Scientist: How can a nanobody satisfy both the polar backbone of a strand and the greasy side chains of neighbouring helices? That is the problem posed by this site on a type II toxin-antitoxin system RelE/ParE family toxin from Actinomycetes.

The target sequence is: MRDYQTVLTAAALRSLRSVPPRVAEPLVAFIFGSLADAPRRRGKPLQRELEGRWSARRGDYRIVYRLDEDTKTMCLLKIDHRADMYRPR

The starting nanobody is: QVQLVETGGGLVQPGGSLRLSCTASGFTFSIYVMTWYRQAPGKQRELVAVISGGGDWINYTDSVRGRFTISRDNTKNMVYLQMNSLKPEDTAVYYCNVGGNKSWGQGTQVTVSS

Predicted starting complex, target first:
């Protein structure tokens, strides 16, 4: 079993700051528990222009991440809320 | 190799305080999320606190929010847990970890008892 260590990008940090702390707790527990333990099984690979990235869902949130097998790193790229997915950037 | 050494545990009375320290080596400390977990006898290990690599995002489990403070010093490769207003239910072995890693240190025992 291979463990993945977690890195947060600036975009992922901005996403997490918008989540209320009590809502963030189960999300964080999922990210550092089940997701980090088996990121290929718990998520799905994205395709086309997003190839090389992965997506996992927990409740109303989608977590987008990249995996680096050389360093065993799960790099969180973005965390989207369903409501925010339709807003202009 | 990831190596994590927890210190600072002890026996305290309810309402007391302790400051836990974790020394990290074997990885690029400053970019990784660090966590504190705890495990009471007969229970599963539970997440207590999490801090981002830069220290600018922090979260806690509800039972410790407002009483515990996680911090880090990236120049010394250390992470800390300041524990105030300790309660008997805080009794556990406390572990630091780099987020998602399953290699655990020996932990440090915290016992809150009158």
């Amino acid at each position: 079993m291979r463990d993945y260590q977690t890195v947060l990008t600036a975009a992922a940090l901005r996403s997490l700051r918008s989540v209320p702390p009590r809502v963030a707790e189960p999300l964080v527990a999922f990210i550092f528990g089940s997701l980090a333990d088996a990121p290929r099984r718990r998520g799905k690979p994205l395709q086309r222009e997003l190839e090389g990235r992965w997506s996992a869902r927990r409740g109303d949130y989608r977590i987008v991440y990249r995996l680096d097998e050389d360093t065993k790193t799960m790099c969180l790229l973005k965390i989207d809320h369903r409501a925010d997915m339709y807003r202009p950037r | 190799q990831v190596q994590l050494v927890e210190t600072g545990g002890g026996l305290v009375q309810p309402g007391g305080s302790l400051r836990l320290s974790c020394t990290a080596s074997g990885f690029t400390f400053s970019i990784y999320v660090m966590t504190w977990y705890r495990q009471a006898p007969g229970k599963q290990r539970e997440l207590v606190a999490v801090i981002s690599g830069g220290g600018d995002w922090i979260n806690y489990t509800d039972s410790v929010r407002g009483r515990f403070t996680i911090s880090r010093d990236n120049t010394k490769n250390m992470v800390y847990l300041q524990m105030n207003s300790l309660k008997p239910e805080d009794t556990a072995v406390y572990y630091c970890n780099v987020g998602g890693n399953k290699s655990w240190g020996q932990g440090t025992q915290v016992t809150v008892s009158s």

Colleague: Every structure and binding outcome here is a prediction from a modelled interface, not a measurement. Numbering runs sequentially along each chain, without an antibody scheme. Each round is compared with the reference, the best design so far.

Scientist: The first replacement is K102Y in CDR3. Binder Lys102 touches target Asp3 and forms a salt bridge with Asp37. What does tyrosine do?

Colleague: Predicted binding is essentially unchanged, so the reference stays. Tyr102 gives up those contacts and rests against target Arg2, which may compensate.

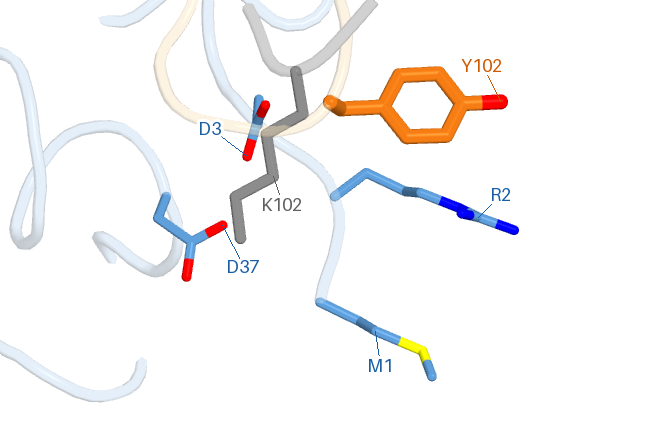
K102Y is shown near target Arg2, Asp3 and Asp37, with the old side chain gray, the new one orange and target residues blue. In every panel, a dashed line is a polar contact in that particular model; the description keeps to bonds found in a majority of the models.

Scientist: What about G99T, G100R and K102N together? Besides the lysine, these replace CDR3's Gly99, whose backbone hydrogen-bonds to target Thr6, and Gly100, which grazes target Asp3, Phe32 and Ala36.

Colleague: They are predicted to weaken binding greatly, and no reliable complex emerges. Replacing both glycines may crowd the loop, but no single replacement can be blamed.

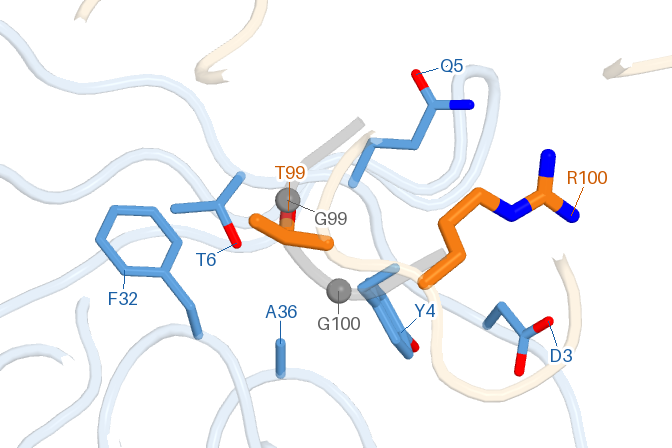
G100R and G99T are shown near target Asp3, Thr6, Phe32 and Ala36.

Scientist: Next, W57F comes with G99A. Trp57, in CDR2, lies against target Leu13, Leu16, Arg17 and Val28, while Gly99 has its bond to Thr6.

Colleague: Predicted binding is improved, and this becomes the reference. Phe57 keeps the three hydrophobic partners but leaves Arg17. Ala99 adds a backbone-to-backbone hydrogen bond with Thr6 and touches target Phe32, though Lys102 loses its Asp37 salt bridge. A compact ring and an added methyl may fit better, but their contributions cannot be separated.

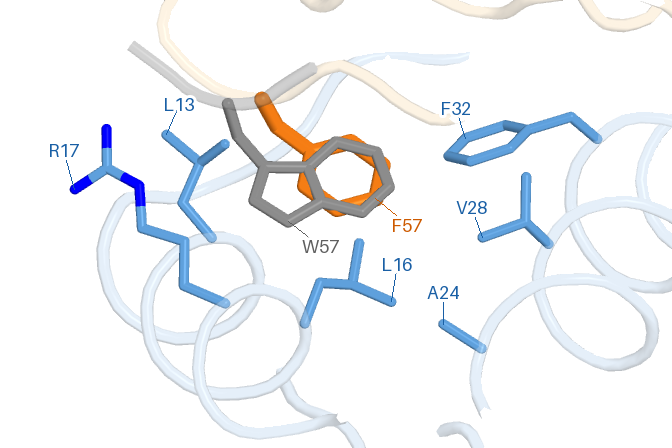
W57F is shown among target Leu13, Leu16, Arg17 and Val28.

Scientist: In CDR1, Ile31 leans on target Val7. How does I31K fare?

Colleague: It is predicted to be tolerated, without gain, and is not kept. Lys31 still touches Val7, presumably through the hydrocarbon part of its side chain.

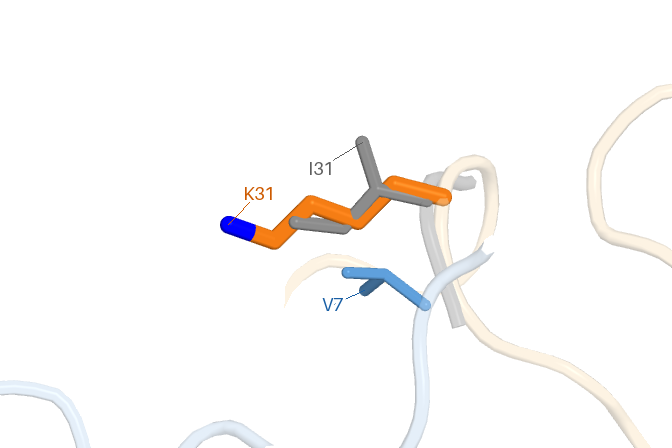
I31K is shown beside target Val7.

Scientist: And A99V, where the binder's alanine bonds to target Thr6 and touches Phe32?

Colleague: That is predicted to diminish binding sharply. Val99 contacts both residues but loses the hydrogen bonds, and binder Leu31's predecessor position, still Ile31 here, lets go of Val7. Binder Val50 and Asp56 also lose contacts. The branched side chain probably pushes the backbones apart.

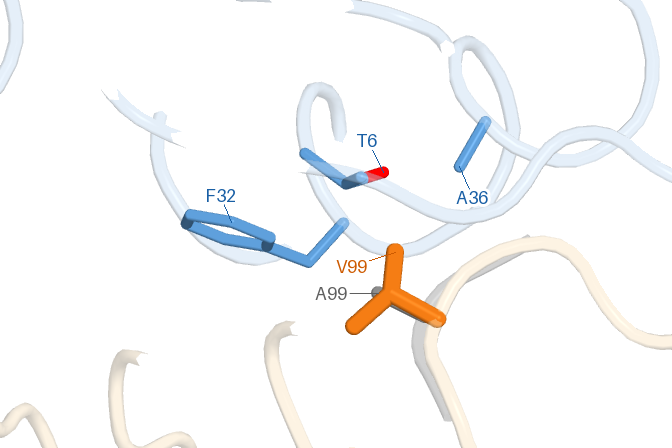
A99V is shown near target Thr6, Phe32 and Ala36.

Scientist: Take V33L, S52T and A99G, which removes that alanine's methyl. CDR1's Val33 pairs its backbone with target Thr6 and touches Leu8 and Phe32. CDR2's Ser52 just brushes target Leu8 and Leu13.

Colleague: The set is predicted to be severely damaging, with no dependable placement on the target. The starting design docks with Gly99, so extra bulk at 33 or 52 is a plausible cause, though unproven.

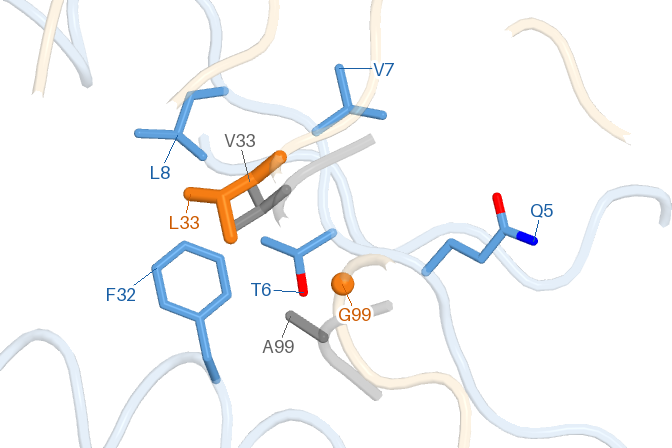
V33L and A99G are shown near target Thr6, Leu8 and Phe32.

Scientist: What of G100T alone? Binder Gly100 only skims target Asp3, Tyr4, Thr6, Phe32, Ala36 and Asp37.

Colleague: Predicted binding is greatly reduced, and the docking becomes uncertain. Those faint contacts may mark a space too tight for a side chain, or the loop may need a backbone conformation that glycine adopts most easily.

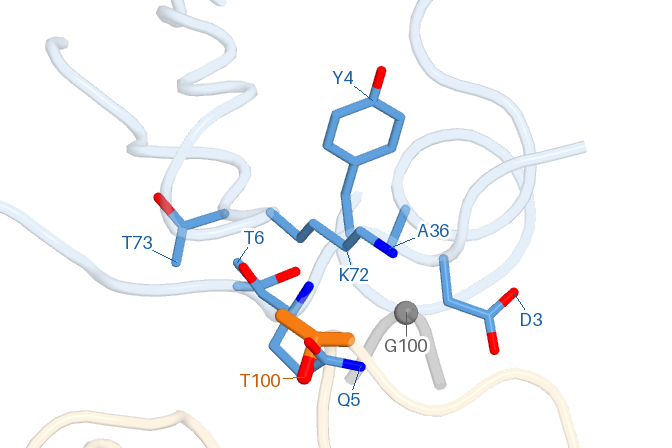
G100T is overlaid on the reference pose near target Asp3, Tyr4, Thr6 and Ala36.

Scientist: Another round pairs G100D, at that same glycine, with N59D. CDR2's Asn59 touches target Val28 and hydrogen-bonds to the backbone of Pro21.

Colleague: The pair is predicted to weaken binding drastically, leaving no trustworthy structure. Aspartate at 59 lacks asparagine's side-chain hydrogen-bond donor, and at 100 it brings bulk and negative charge near the target's aspartates. Either could matter.

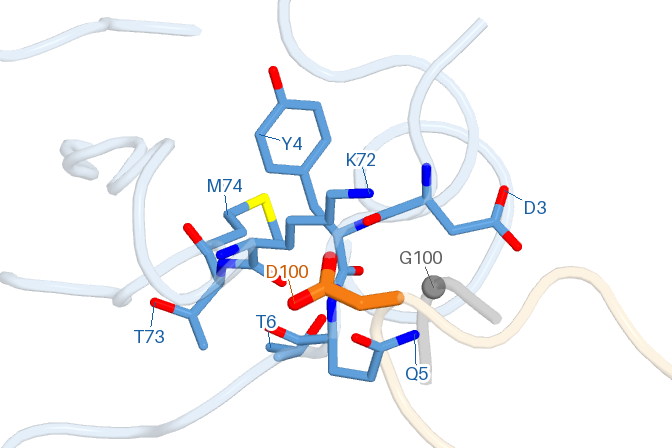
G100D is overlaid on the reference pose near target Asp3, Tyr4, Gln5 and Thr6.

Scientist: CDR1's Tyr32 lies against target Gln5 and Val7. What happens with Y32S?

Colleague: It is predicted to strengthen binding and joins the reference. Ser32 makes only glancing contact with Gln5 and Thr6, so new contacts do not explain the gain. Perhaps removing the ring lets the loop settle more comfortably along the strand.

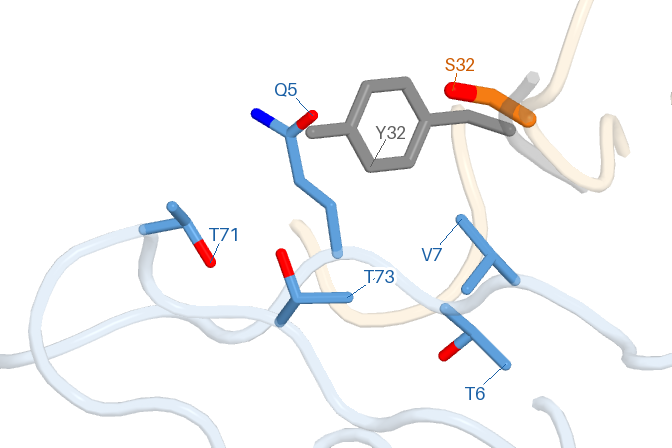
Y32S is shown near target Gln5, Thr6 and Val7.

Scientist: Now D56L is combined with K102Y. CDR2's Asp56 touches target Leu13 and has a backbone hydrogen bond to Arg17. Lys102 now forms a salt bridge with Asp3 and bonds to the backbone of Asp37.

Colleague: Predicted binding is much reduced, without a convincing arrangement of the chains. K102Y is tolerated in the starting design, which casts suspicion on losing the acid near Arg17. However, the lysine may matter more in this background.

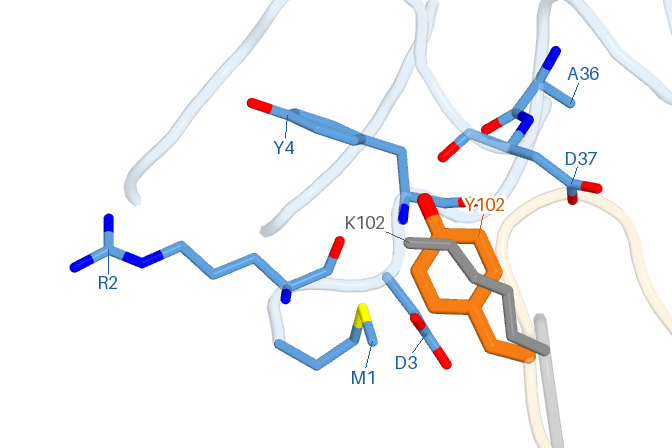
K102Y is overlaid on the reference pose near target Arg2, Asp3 and Asp37.

Scientist: How about I31L, G100S and N101G? Ile31 touches target Val7, while Gly100 and Asn101 both lightly contact target Asp3 and Tyr4.

Colleague: Together they are predicted to be highly damaging. Ser100 bonds backbone to backbone with target Phe32 and touches Gly33, but Leu31 hardly reaches Val7 and Gly101 only grazes Asp3. Binder Asn59 and Arg65 lose their hold on Pro21. A rearranged CDR3 may shift the whole binder, and a glycine next door evidently fails to rescue this combination.

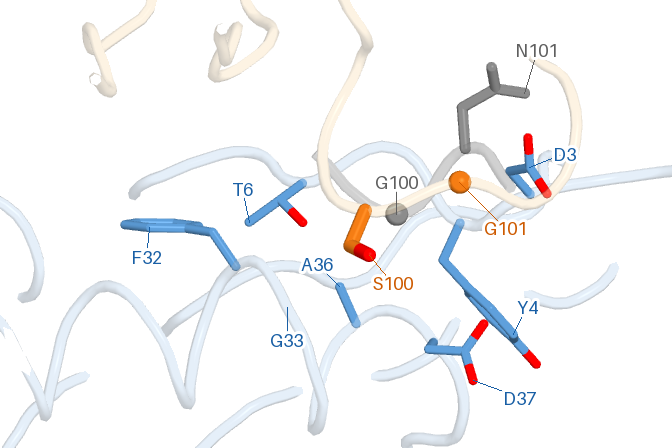
G100S and N101G are shown near target Asp3, Phe32 and Gly33.

Scientist: Consider F57E with A99P. Phe57 sits among target Leu13, Leu16 and Val28, and Ala99 pairs with Thr6.

Colleague: They are predicted to diminish binding severely, and no credible complex forms in the model. Both are chemically suspect: glutamate puts a charge in a greasy patch, and proline has no backbone NH to offer the strand.

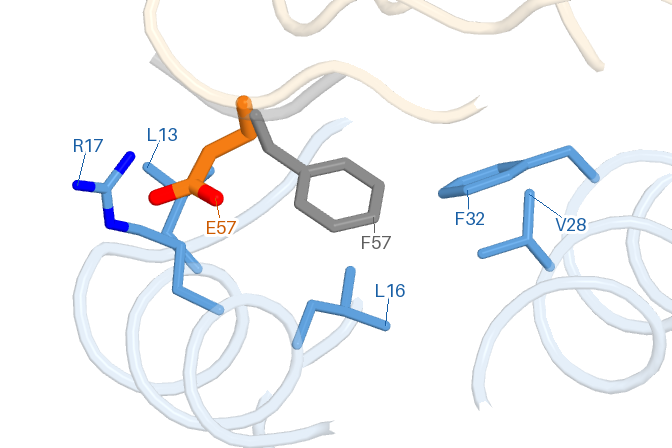
F57E is overlaid on the reference pose among target Leu13, Leu16, Arg17 and Val28.

Scientist: What about F29S, I31L and M34R, all in CDR1? Ile31 touches target Val7, while Phe29 and Met34 have no lasting target contact.

Colleague: This trio is predicted to boost binding and is carried forward. The backbones of binder Ser29 and Phe27 now hydrogen-bond to target Gln5. Leu31 keeps Val7, Arg34 makes no steady contact, and Phe57 gains target Leu8, although the Pro21 contacts go. A reshaped CDR1 may meet the strand better, but no one replacement earns the credit.

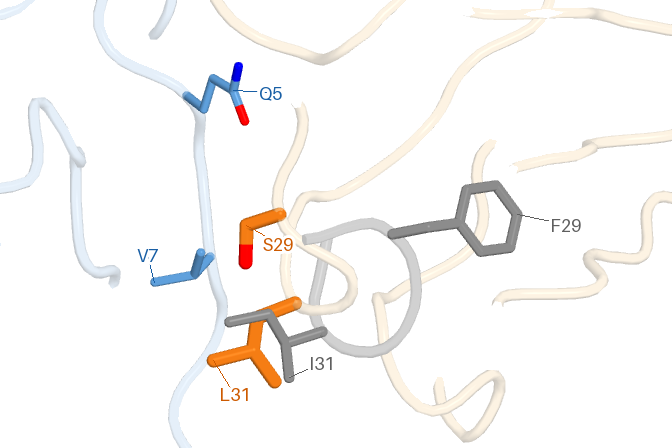
I31L and F29S are shown near target Gln5 and Val7.

Scientist: In CDR3, V98I accompanies G100N. Val98 rests on target Gln5, and Gly100 still skims the surface around Asp3 and Ala36.

Colleague: Predicted binding is strongly reduced. Ile98 keeps Gln5 and Asn100 touches Asp3, but Ala99 loses its backbone pairing with Thr6. Binder Phe57 and Asn59 lose Leu8 and Val28 respectively, while the Pro21 contacts return. Added bulk on either side of Ala99 may lever it off the strand.

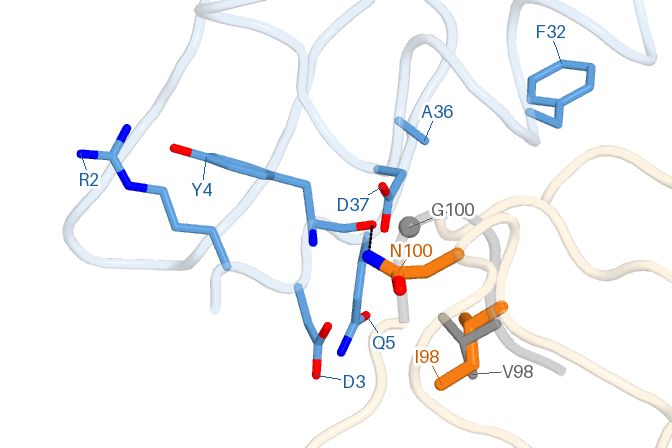
G100N and V98I are shown near target Asp3, Gln5 and Phe32.

Scientist: Binder Ser32 now hydrogen-bonds to target Gln5. What does restoring tyrosine with S32Y do?

Colleague: It is predicted to weaken binding, so serine stays. The ring regains Gln5 and Val7, but the Gln5 bonds from binder residues 27, 29 and 32 disappear, as does Leu31's contact with Val7. Tyrosine seems to obstruct its neighbours, consistent with the earlier round at this position.

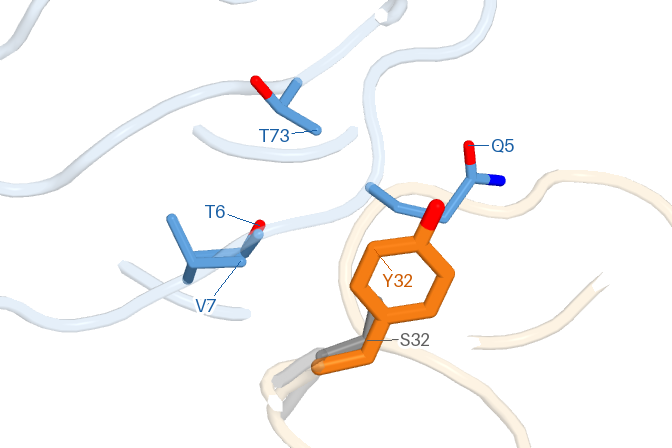
S32Y is shown near target Gln5, Thr6 and Val7.

Scientist: And G100S by itself, at the glycine lightly touching target Asp3 and its surroundings?

Colleague: That is predicted to be damaging, though less severely than the other rounds replacing this glycine. Ser100 hydrogen-bonds to Asp3, but Ala99 loses a bond to Thr6, and the contacts of Phe57 with Leu8 and Asn59 with Val28 go. Even a small side chain appears to disturb the fit.

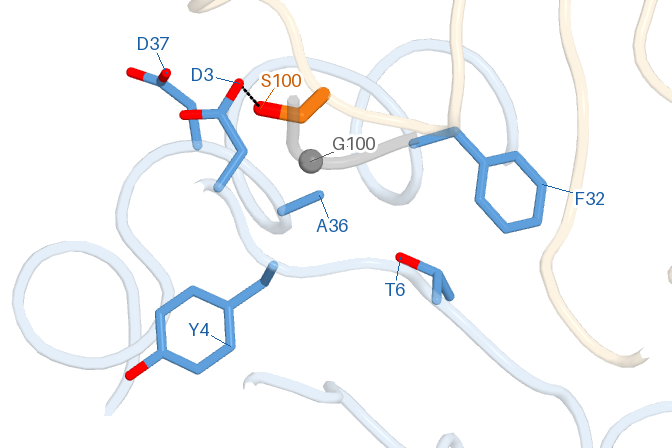
G100S is shown near target Asp3, Thr6, Phe32 and Ala36.

Scientist: What of L31M, V33I and D56Y? Leu31 touches target Val7, Val33 pairs with Thr6 and touches Phe32, and Asp56 meets Leu13 and Arg17.

Colleague: They are predicted to weaken binding greatly, with no reliable docking, and are discarded. Position 31 accepts several side chains, so enlarging Val33 or losing Asp56 seems the likelier cause, though neither is isolated.

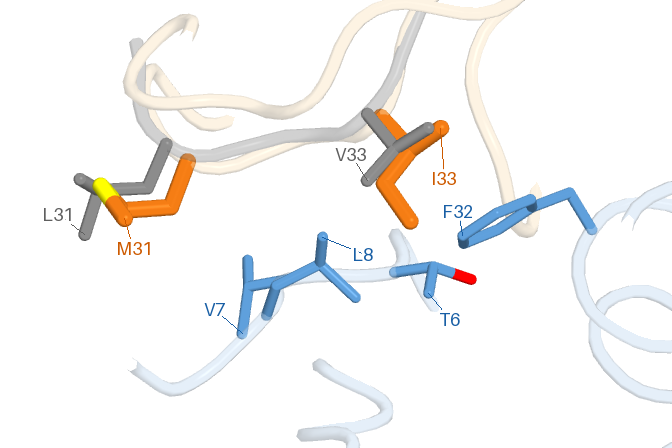
V33I and L31M are overlaid on the reference pose near target Thr6, Val7, Leu8 and Phe32.

Scientist: Which design comes out best overall?

Colleague: The one carrying F29S, I31L, Y32S, M34R, W57F and G99A. Its predicted binding is greatly improved over the start, and its interface is modelled with confidence.

Its sequence is: QVQLVETGGGLVQPGGSLRLSCTASGFTSSLSVRTWYRQAPGKQRELVAVISGGGDFINYTDSVRGRFTISRDNTKNMVYLQMNSLKPEDTAVYYCNVAGNKSWGQGTQVTVSS

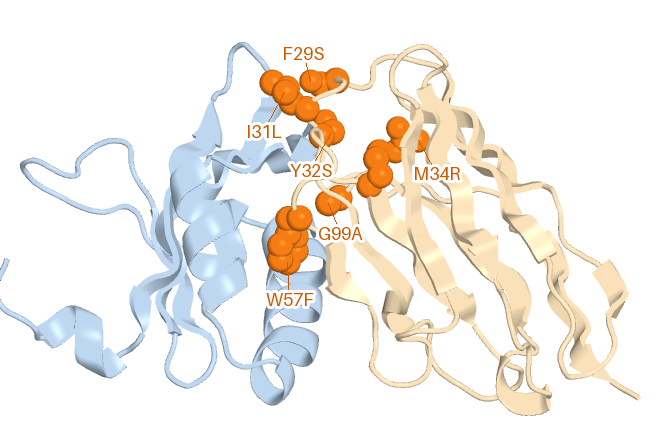
The final complex is shown with the target pale blue, the binder pale orange and the side chains that differ from the start as orange spheres.

Scientist: So what does this target want from a binder?

Colleague: The predictions favor close backbone pairing with target Thr6, supplied by binder Val33 and Ala99, whose small hydrophobic side chains also reach target Phe32. Glycine is preferred at 100. In CDR1, serine at 32 seems to leave room for hydrogen bonds to target Gln5, while 31 needs only a side chain able to lean on Val7.

On the helical face, they favor an aromatic ring at 57 among target Leu13, Leu16 and Val28, supported by binder Leu47 and Val50. The best design also keeps Asp56 near target Arg17, Thr61 bonded to Glu25 and Lys102 near Asp3 and Asp37, though none is shown to be essential.

The clearest things to avoid are a side chain at 100, branching at 99 and tyrosine at 32. Evidence from combined replacements also cautions against enlarging 33, putting charge at 57, making 56 hydrophobic or placing proline at 99. A new contact is rarely predicted to pay if it costs hydrogen bonds along the target's strand.